The binder covers a largely hydrophobic surface on an Actinomycetes Coenzyme Q-binding protein COQ10 START domain-containing protein. A helical stretch rich in leucine forms most of this surface, with arginines toward one end, while neighbouring loops and strands add phenylalanines, prolines and more leucines.

Target sequence: MPEFELHTTIQAPSQACFDLSLSVDAHRESMGDSGEQAVAGVTSGHMALGDAVTWRARHFGLPFTMTSSITAYDAPHRFVDEQVSGPFKEWWHEHTFEATPDGGTHMTDRVRFRAPLGPLGSIAETLALNRYLPRLLEERNAWLKATLESV

The starting design is a helical minibinder of 91 residues: MSPADRERAEREIRAGKRRAERLLAELERRTEEMERFFEAGGSAVTRDDHLYYRFLLALRDLLKANRDDLEVLKVIFAVATMVIFGYDLFQ

Computed backbone of the complex, before any changes:
Amino acid sequence: MPEFELHTTIQAPSQACFDLSLSVDAHRESMGDSGEQAVAGVTSGHMALGDAVTWRARHFGLPFTMTSSITAYDAPHRFVDEQVSGPFKEWWHEHTFEATPDGGTHMTDRVRFRAPLGPLGSIAETLALNRYLPRLLEERNAWLKATLESV
Amino acid sequence: MSPADRERAEREIRAGKRRAERLLAELERRTEEMERFFEAGGSAVTRDDHLYYRFLLALRDLLKANRDDLEVLKVIFAVATMVIFGYDLFQ
Repeated sequence: MPEFELHTTIQAPSQACFDLSLSVDAHRESMGDSGEQAVAGVTSGHMALGDAVTWRARHFGLPFTMTSSITAYDAPHRFVDEQVSGPFKEWWHEHTFEATPDGGTHMTDRVRFRAPLGPLGSIAETLALNRYLPRLLEERNAWLKATLESV
Repeated sequence: MSPADRERAEREIRAGKRRAERLLAELERRTEEMERFFEAGGSAVTRDDHLYYRFLLALRDLLKANRDDLEVLKVIFAVATMVIFGYDLFQ
């Protein structure tokens, strides 16, 4: 099962990083080029345990619809979102926030995923998703960092 | 199911079949391009080129077998687009 891990240092308190990461409005802005729209579930404000949101976005020139829900929640340290319905066979995304001694936060994104269609999905993972998905989330994380550090 | 819902579903099926036909033609064309590349490529051919070629062949067969199943076609379209776009972008 493919997985990757991203690390981001943000000069902001962990509660702020945690809260912004759960903001539906911030997610929309952080993914700007994909044209993401929250079309069902929690469509504004912040998500909490058991909440779900349905996103519609364009990637590779195609519309995608994905419903994710918060399946673990330990503010301000950790939350997990998982796909309920969407283009993946599996999607699990853990967000952790560790306070640093200088008052900042070390944010970690750990993603485990699986493309559909068995061996064909494995080729999609190798040729595209293993490169594309980390870049997509790095762009999101750069947005979060810039936003949190500008307040 | 209302008459409007049925008509919408029928339009989606027709659109899915047209997309499947276009994708099949695209897969055949790219398969032939890869075959020519392998004949000429020598040491320039990479492991990713071979994986991509095997993907094109296998997806073509899966598409032919499932061209009347709209839900399977939606998954096929997503995966095919990811791989083709990713290969073009990263290779």

All structures and outcomes here come from computation, and none was measured in an experiment. Each design is made from, and compared with, the best one so far, called the template.

## Leu62Phe

Is Leu62Phe predicted to be a gain, a loss or neutral for binding? A loss. In the template, Leu62 on binder helix 2 rests against target Leu117. With phenylalanine there, the binder cannot be placed reliably on the target. The rigid ring may fit less well than leucine, although there are no new contacts to confirm this. The starting design remains the template.

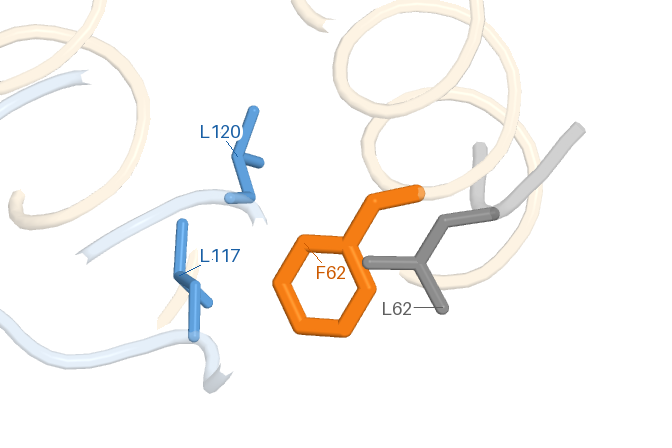
Leu62Phe near target Leu117 and Leu120, with the old side chain in gray, the new one in orange and target residues in blue. Each close-up shows one of several predicted models, with close polar atoms joined by dashes; a bond that most other predictions lack is treated as absent in the text.

## Phe55Ala

Does Phe55Ala improve predicted binding? Yes, by a large margin. Phe55 on binder helix 2 lies against target Leu120 and Ile123, and alanine keeps only the Ile123 contact. However, binder Leu51 now reaches target Ile123, and binder Leu59 and Val79 reach target Leu120, while binder Leu62 leaves target Leu117. The bulky ring probably keeps its neighbours from settling onto the target helix. This design becomes the template.

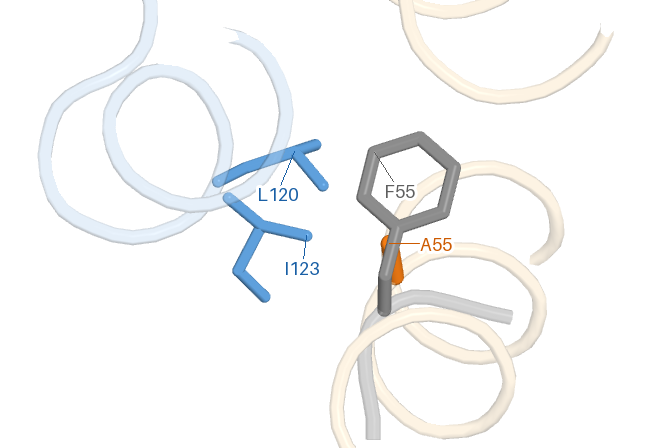
Phe55Ala beside target Leu120 and Ile123.

## Val83Tyr/Phe85Leu

Up, down or flat: where does Val83Tyr/Phe85Leu take predicted binding? Far down. On binder helix 3, Val83 meets target Ala124 and Phe85 meets target Phe60, but the variant has no dependable pose. Tyrosine may be too large for a spot so close to the target helix, though its effect cannot be separated from that of the leucine. Neither is kept.

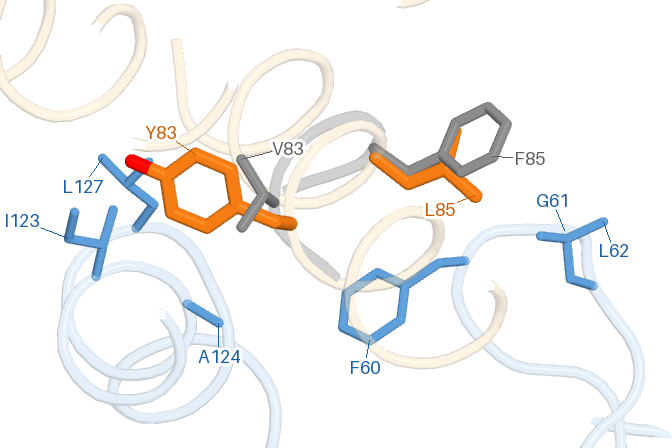
Val83Tyr/Phe85Leu laid onto the template's pose, near target Phe60, Ala124 and Leu127.

## Val79Trp/Thr81Ile

Is Val79Trp/Thr81Ile a gain, a loss or neutral for modelled binding? A large loss. On binder helix 3, Val79 nestles among target Pro116, Leu117 and Leu120, and Thr81 lies on the target's strand residues Leu62 and Phe64. No convincing complex emerges for the variant. Tryptophan plausibly overfills the space around the valine, but isoleucine may contribute too. The template stands.

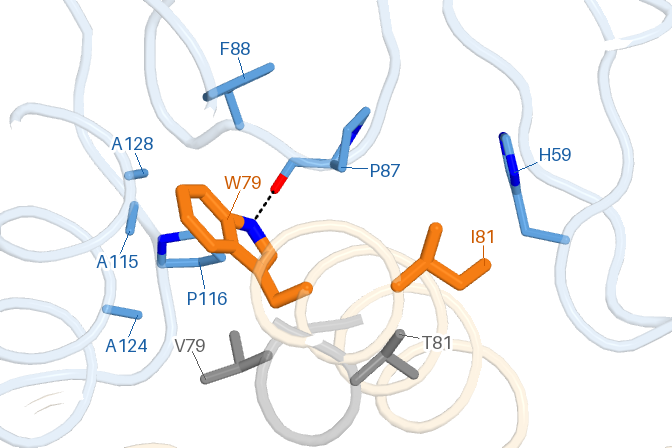
Val79Trp/Thr81Ile with target residues including Pro87, Phe88, Pro116 and Ala124.

## Gly86Asn

Is Gly86Asn expected to improve binding? No, it is a large regression. Gly86 on binder helix 3 only grazes target Phe60, Leu127 and Ala128, yet asparagine leaves the binder without a reliable placement. Glycine has no side chain, so its value here is probably the room it leaves for the helices to approach. A position with little contact can still matter, and the glycine stays.

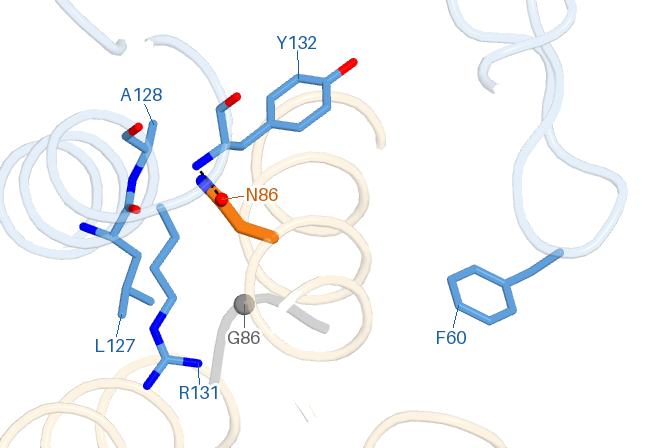
Gly86Asn near target Phe60, Leu127 and Ala128.

## Ala58Arg/Val79Ala

Does Ala58Arg/Val79Ala send computed binding up or down, or leave it flat? Down. Ala58 on binder helix 2 sits against target Leu120, whereas arginine only brushes target Pro119 and Leu120. Alanine at binder position 79 turns the valine's packing into faint contact with target Leu117 and Leu120, and binder Met82 loses target Ala124. Thinner hydrophobic packing is a likely cause, and both substitutions are dropped.

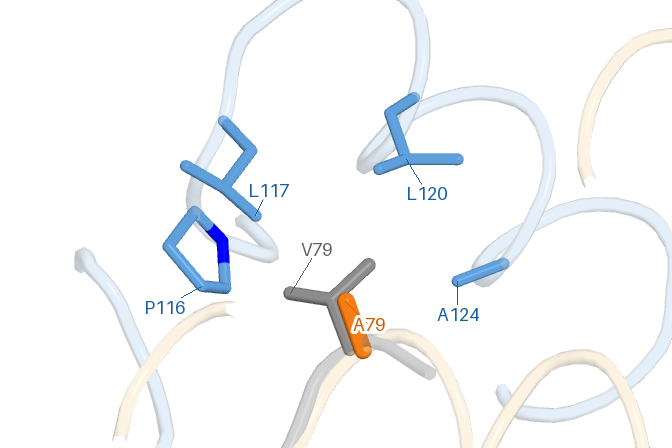
Val79Ala among target Pro116, Leu117, Leu120 and Ala124.

## Val79Phe/Phe90Pro

Gain, loss or neutral: what is predicted for Val79Phe/Phe90Pro? A large loss. In the template, binder Val79 fits against the target loop at Pro116 and Leu117, and binder Phe90, at the end of helix 3, covers target Ala128, Arg131 and Tyr132. The variant finds no trustworthy pose. Phenylalanine may crowd the loop, while proline removes an aromatic surface and tends to disturb helices. The template is unchanged.

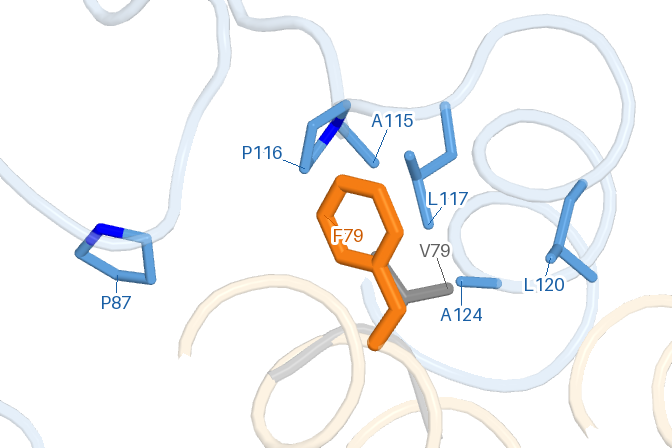
Val79Phe laid onto the template's pose, near target Pro116, Leu117 and Leu120.

## Ala78Thr/Leu89Met

Does Ala78Thr/Leu89Met improve modelled binding? Yes, it is an improvement. Ala78 on binder helix 3 hardly reaches target Phe64 and Pro87, whereas threonine packs against that proline. Binder Leu89 skims target Arg135, and methionine has no steady partner. Binder Leu62 also regains target Leu117. The contacts suggest that threonine fills a small gap, but neither substitution is tested alone. Both enter the template.

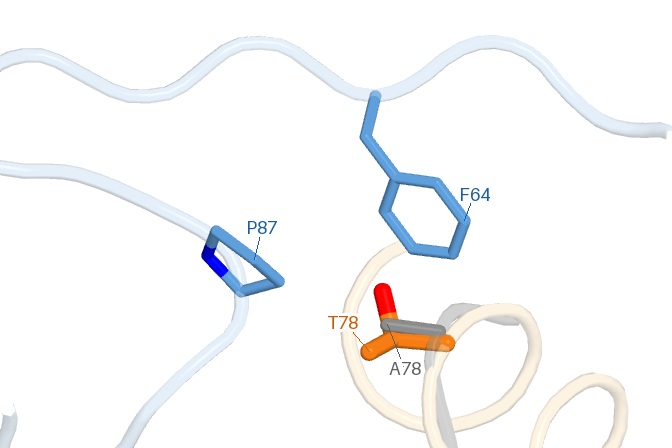
Ala78Thr beside target Phe64 and Pro87.

## Tyr52Leu/Gly86Lys

Up, down or flat: how does predicted binding respond to Tyr52Leu/Gly86Lys? Sharply down. Tyr52 on binder helix 2 leans on target Leu127, and binder Gly86 lies just within reach of target Leu127 and Ala128. The variant cannot be positioned with confidence. Lysine, like asparagine, may lack room at the glycine site, and losing the tyrosine ring could add to the cost. Neither is carried forward.

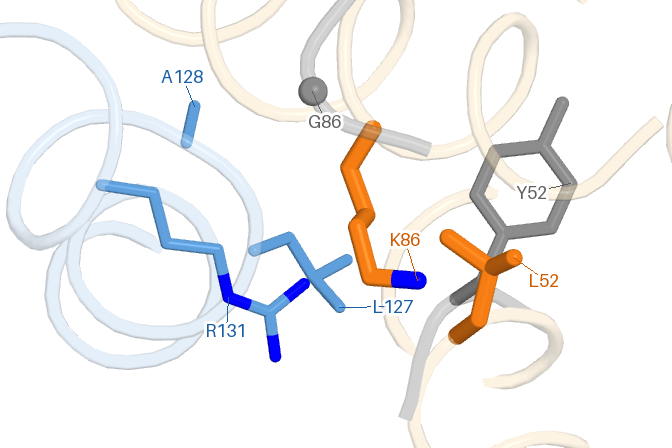
Tyr52Leu/Gly86Lys laid onto the template's pose, near target Leu127, Ala128 and Arg131.

## Val79Asp/Met82Trp

Is Val79Asp/Met82Trp a gain, a loss or neutral for computed binding? A large loss. Binder Val79 has only nonpolar partners, and Met82, a turn further along helix 3, reaches target Phe60, Ala124 and Leu129. No reliable complex is predicted. Burying the charge of aspartate is probably costly, and rigid tryptophan may not follow the surface as flexible methionine does. The template is retained.

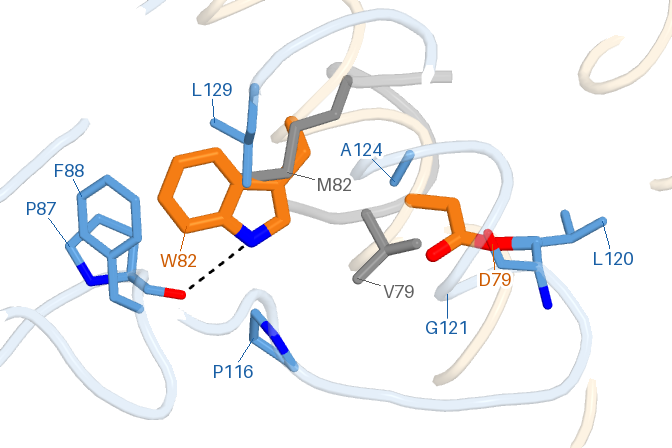
Val79Asp/Met82Trp with target residues including Pro116, Leu120, Ala124 and Leu129.

## Arg19Ile/Phe90Gln

Does Arg19Ile/Phe90Gln improve predicted binding? No, it is a regression. Arg19 on binder helix 1 has a glancing contact with target Leu62, and isoleucine makes no lasting one. Binder Phe90 lies against target Arg131, Tyr132 and Arg135 in this template, while glutamine instead forms a hydrogen bond to the backbone of target Leu127. That bond may be a poor exchange for the ring's broad packing, though the isoleucine could also matter. Both are set aside.

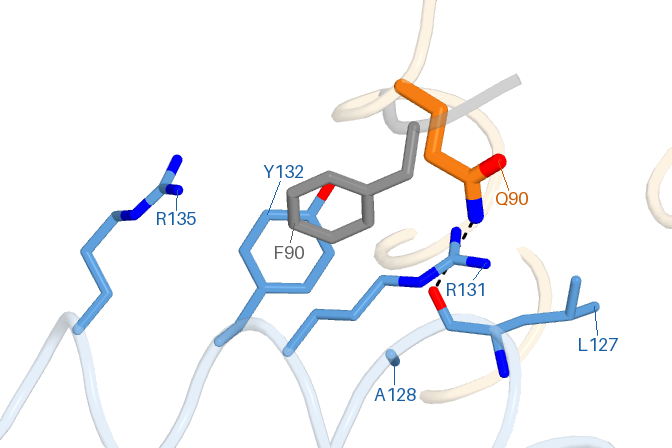
Phe90Gln near target Leu127, Arg131, Tyr132 and Arg135.

## Leu59Val/Phe85Gly

Is modelled binding up, down or flat with Leu59Val/Phe85Gly? Far up. Valine at position 59 on binder helix 2 keeps the leucine's contact with target Leu120. Binder Phe85 packs against target Phe60 and Tyr132, whereas glycine only brushes Phe60, which binder Met89 now covers. Binder Ala58, Leu62 and Thr81 lose their packing on target Leu120, Leu117 and Phe60, respectively.

The contacts alone do not explain so large a gain. Smaller side chains may let the helices seat more comfortably, but the credit belongs to the pair. This design becomes the template.

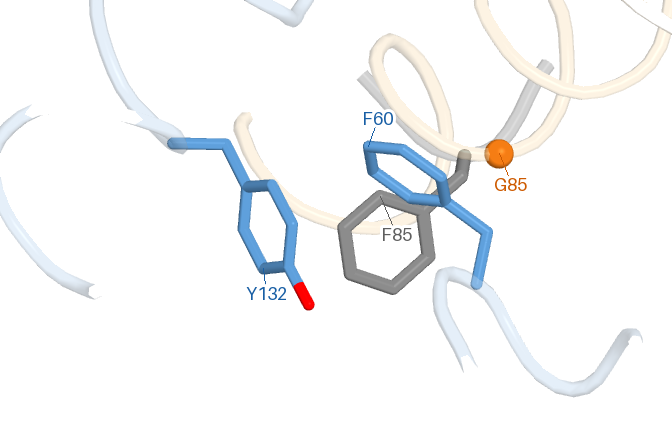
Phe85Gly beside target Phe60 and Tyr132.

## Asp48Arg/Val59Met

Is Asp48Arg/Val59Met expected to be a gain, a loss or neutral for binding? A large loss. Asp48 on binder helix 2 touches target Leu127 and forms a salt bridge with target Arg131, while binder Val59 meets target Leu120. The variant has no credible pose. Arginine would replace an attraction with a repulsion, and methionine may be too long for its site. The template stays.

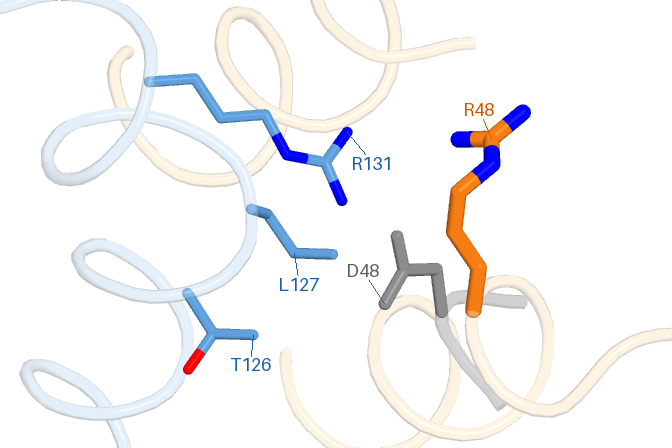
Asp48Arg laid onto the template's pose, near target Thr126, Leu127 and Arg131.

## Asp48Arg/Val75Gln

Does Asp48Arg/Val75Gln improve computed binding? No, it is a large regression. The pose shifts, and binder Arg48 pairs with target Glu139 in place of the old bridge to Arg131. Val75 on binder helix 3 rests on target Pro116 and Leu117, whereas glutamine meets target Leu120 and hydrogen bonds to the backbone of Gly121. Binder Met82 gains target Phe88, but binder Leu51 and Ala55 lose target Ile123, and binder Tyr52 loses target Leu127. The new contacts apparently cannot repay the lost packing along helix 2, and neither substitution is kept.

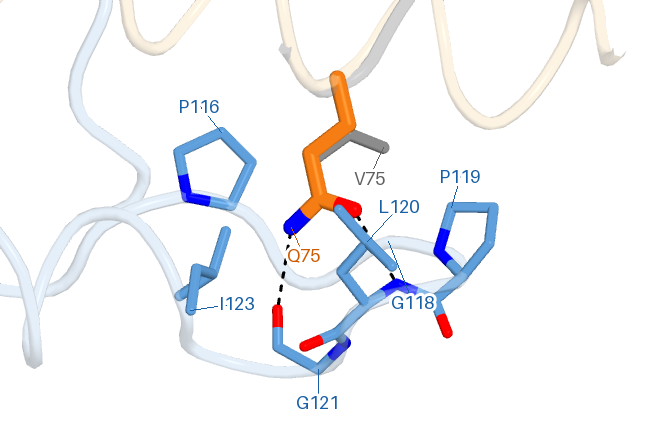
Val75Gln near target Pro116, Leu120 and Gly121, with the template laid onto the variant's pose.

## Ala58Lys

Up, down or flat: how does Ala58Lys affect predicted binding? Essentially flat. Binder Ala58 now makes only faint contact with target Leu120, and lysine packs against it. The position probably lies at the rim of the interface, where a long side chain can touch the target while keeping its charge in water. The template keeps alanine.

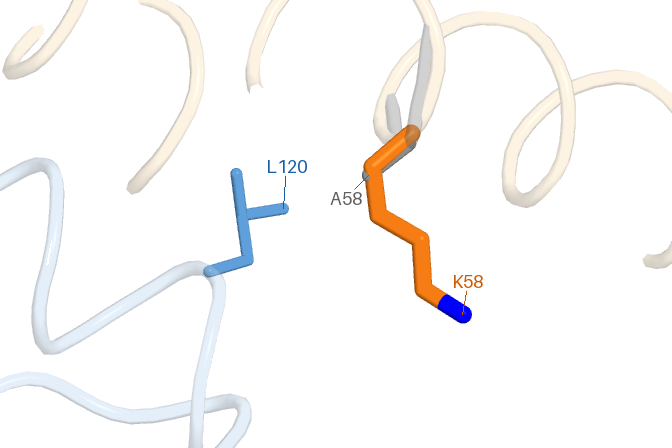
Ala58Lys beside target Leu120.

## Val59Leu/Val79Asp

Is Val59Leu/Val79Asp a gain, a loss or neutral for modelled binding? A large loss. Both binder valines contact target Leu120, and Val79 also meets target Pro116 and Leu117. The variant yields no dependable placement. Earlier templates accommodate leucine at binder position 59, so suspicion falls mainly on aspartate, again a charge among nonpolar residues. Both valines remain.

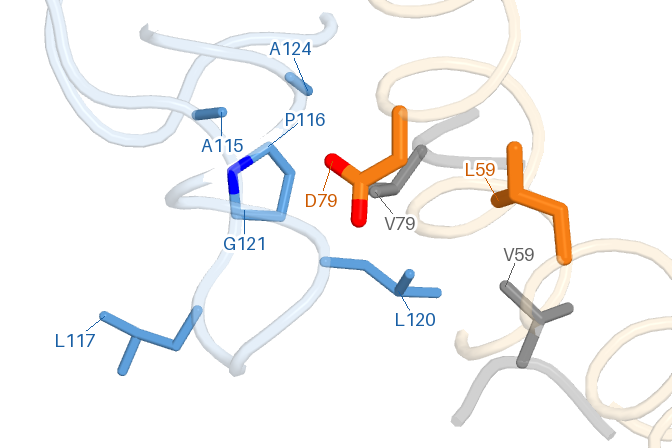
Val59Leu/Val79Asp near target Pro116, Leu117 and Leu120.

## Asp48Arg/Val72Leu

Is Asp48Arg/Val72Leu predicted to improve binding? No, it is a large regression. The binder adopts a different pose, with its residue 48 leaving target Leu127 and Arg131 for target Leu136 and Glu139. Position 72 on binder helix 3 has no steady target contact as either valine or leucine, so the charge reversal is the likelier cause. The template holds.

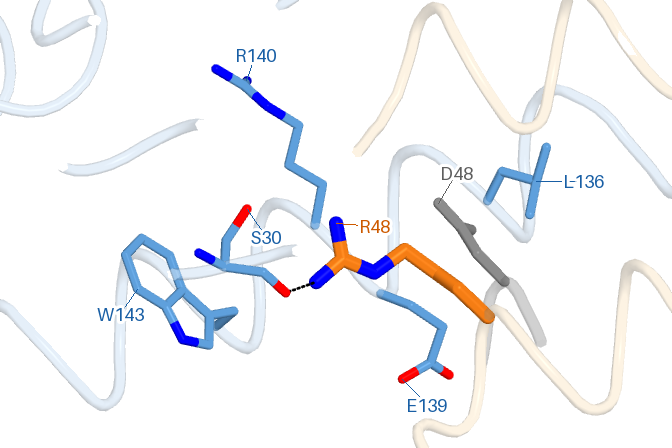
Asp48Arg near target Leu136 and Glu139, with the template laid onto the variant's pose.

## Asp48Asn/Val59Ala

Does computed binding go up, go down or stay flat with Asp48Asn/Val59Ala? Far down. Binder Asn48 still touches target Leu127 but lacks the salt bridge to target Arg131, and binder Ala59 still meets target Leu120. Binder Phe77 gains target Leu62, while binder Thr81 and Met82 lose target Phe64 and Ala124, respectively. Asparagine has nearly the shape of aspartate, which suggests that the charge matters, although alanine may share the blame. Neither is adopted.

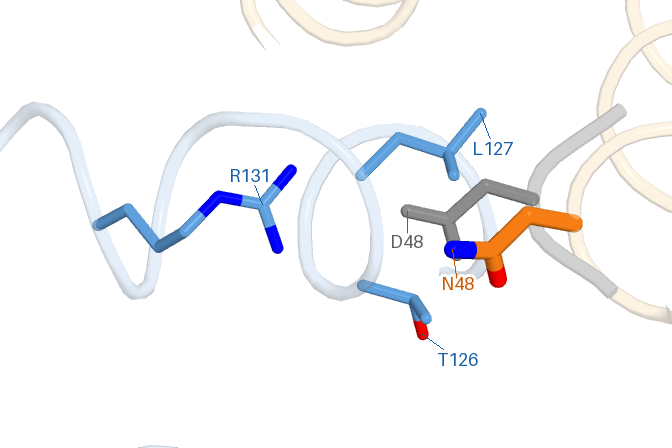
Asp48Asn beside target Thr126, Leu127 and Arg131.

## What the target wants

The best design carries Phe55Ala/Leu59Val/Ala78Thr/Phe85Gly/Leu89Met and is predicted to bind far better than the start, with a confidently modelled interface.

Its sequence: MSPADRERAEREIRAGKRRAERLLAELERRTEEMERFFEAGGSAVTRDDHLYYRALLAVRDLLKANRDDLEVLKVIFTVATMVIGGYDMFQ

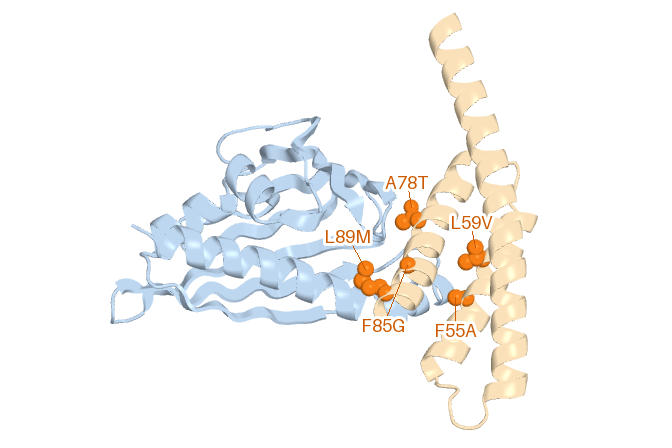
The whole final complex, with the target in pale blue, the binder in pale orange and side chains that differ from the start as orange spheres.

The predictions favor two helices that lie close against the target, with compact side chains at the tight spots. On binder helix 2, Leu51 and a small Ala55 meet target Ile123, Tyr52 covers target Leu127, and Val59 meets target Leu120. A negative charge appears valuable at binder position 48, opposite target Arg131.

On binder helix 3, Val75 and Val79 supply modest hydrophobic groups for target Pro116 and Leu117, while Met82 and Val83 gather around target Ala124. Binder Thr78 reaches target Pro87, and binder Thr81 lies on target Leu62 and Phe64. The favored arrangement has glycines at binder positions 85 and 86, followed by the larger Met89 and aromatic Phe90 around target Tyr132.

The predictions argue most directly against phenylalanine at binder positions 55 and 62 and asparagine at 86. Paired substitutions, which are less conclusive, also warn against removing or reversing the charge of binder Asp48, giving up the ring of Phe90, putting large aromatics at 82 or 83, and replacing Val79 with something bulky, smaller or charged.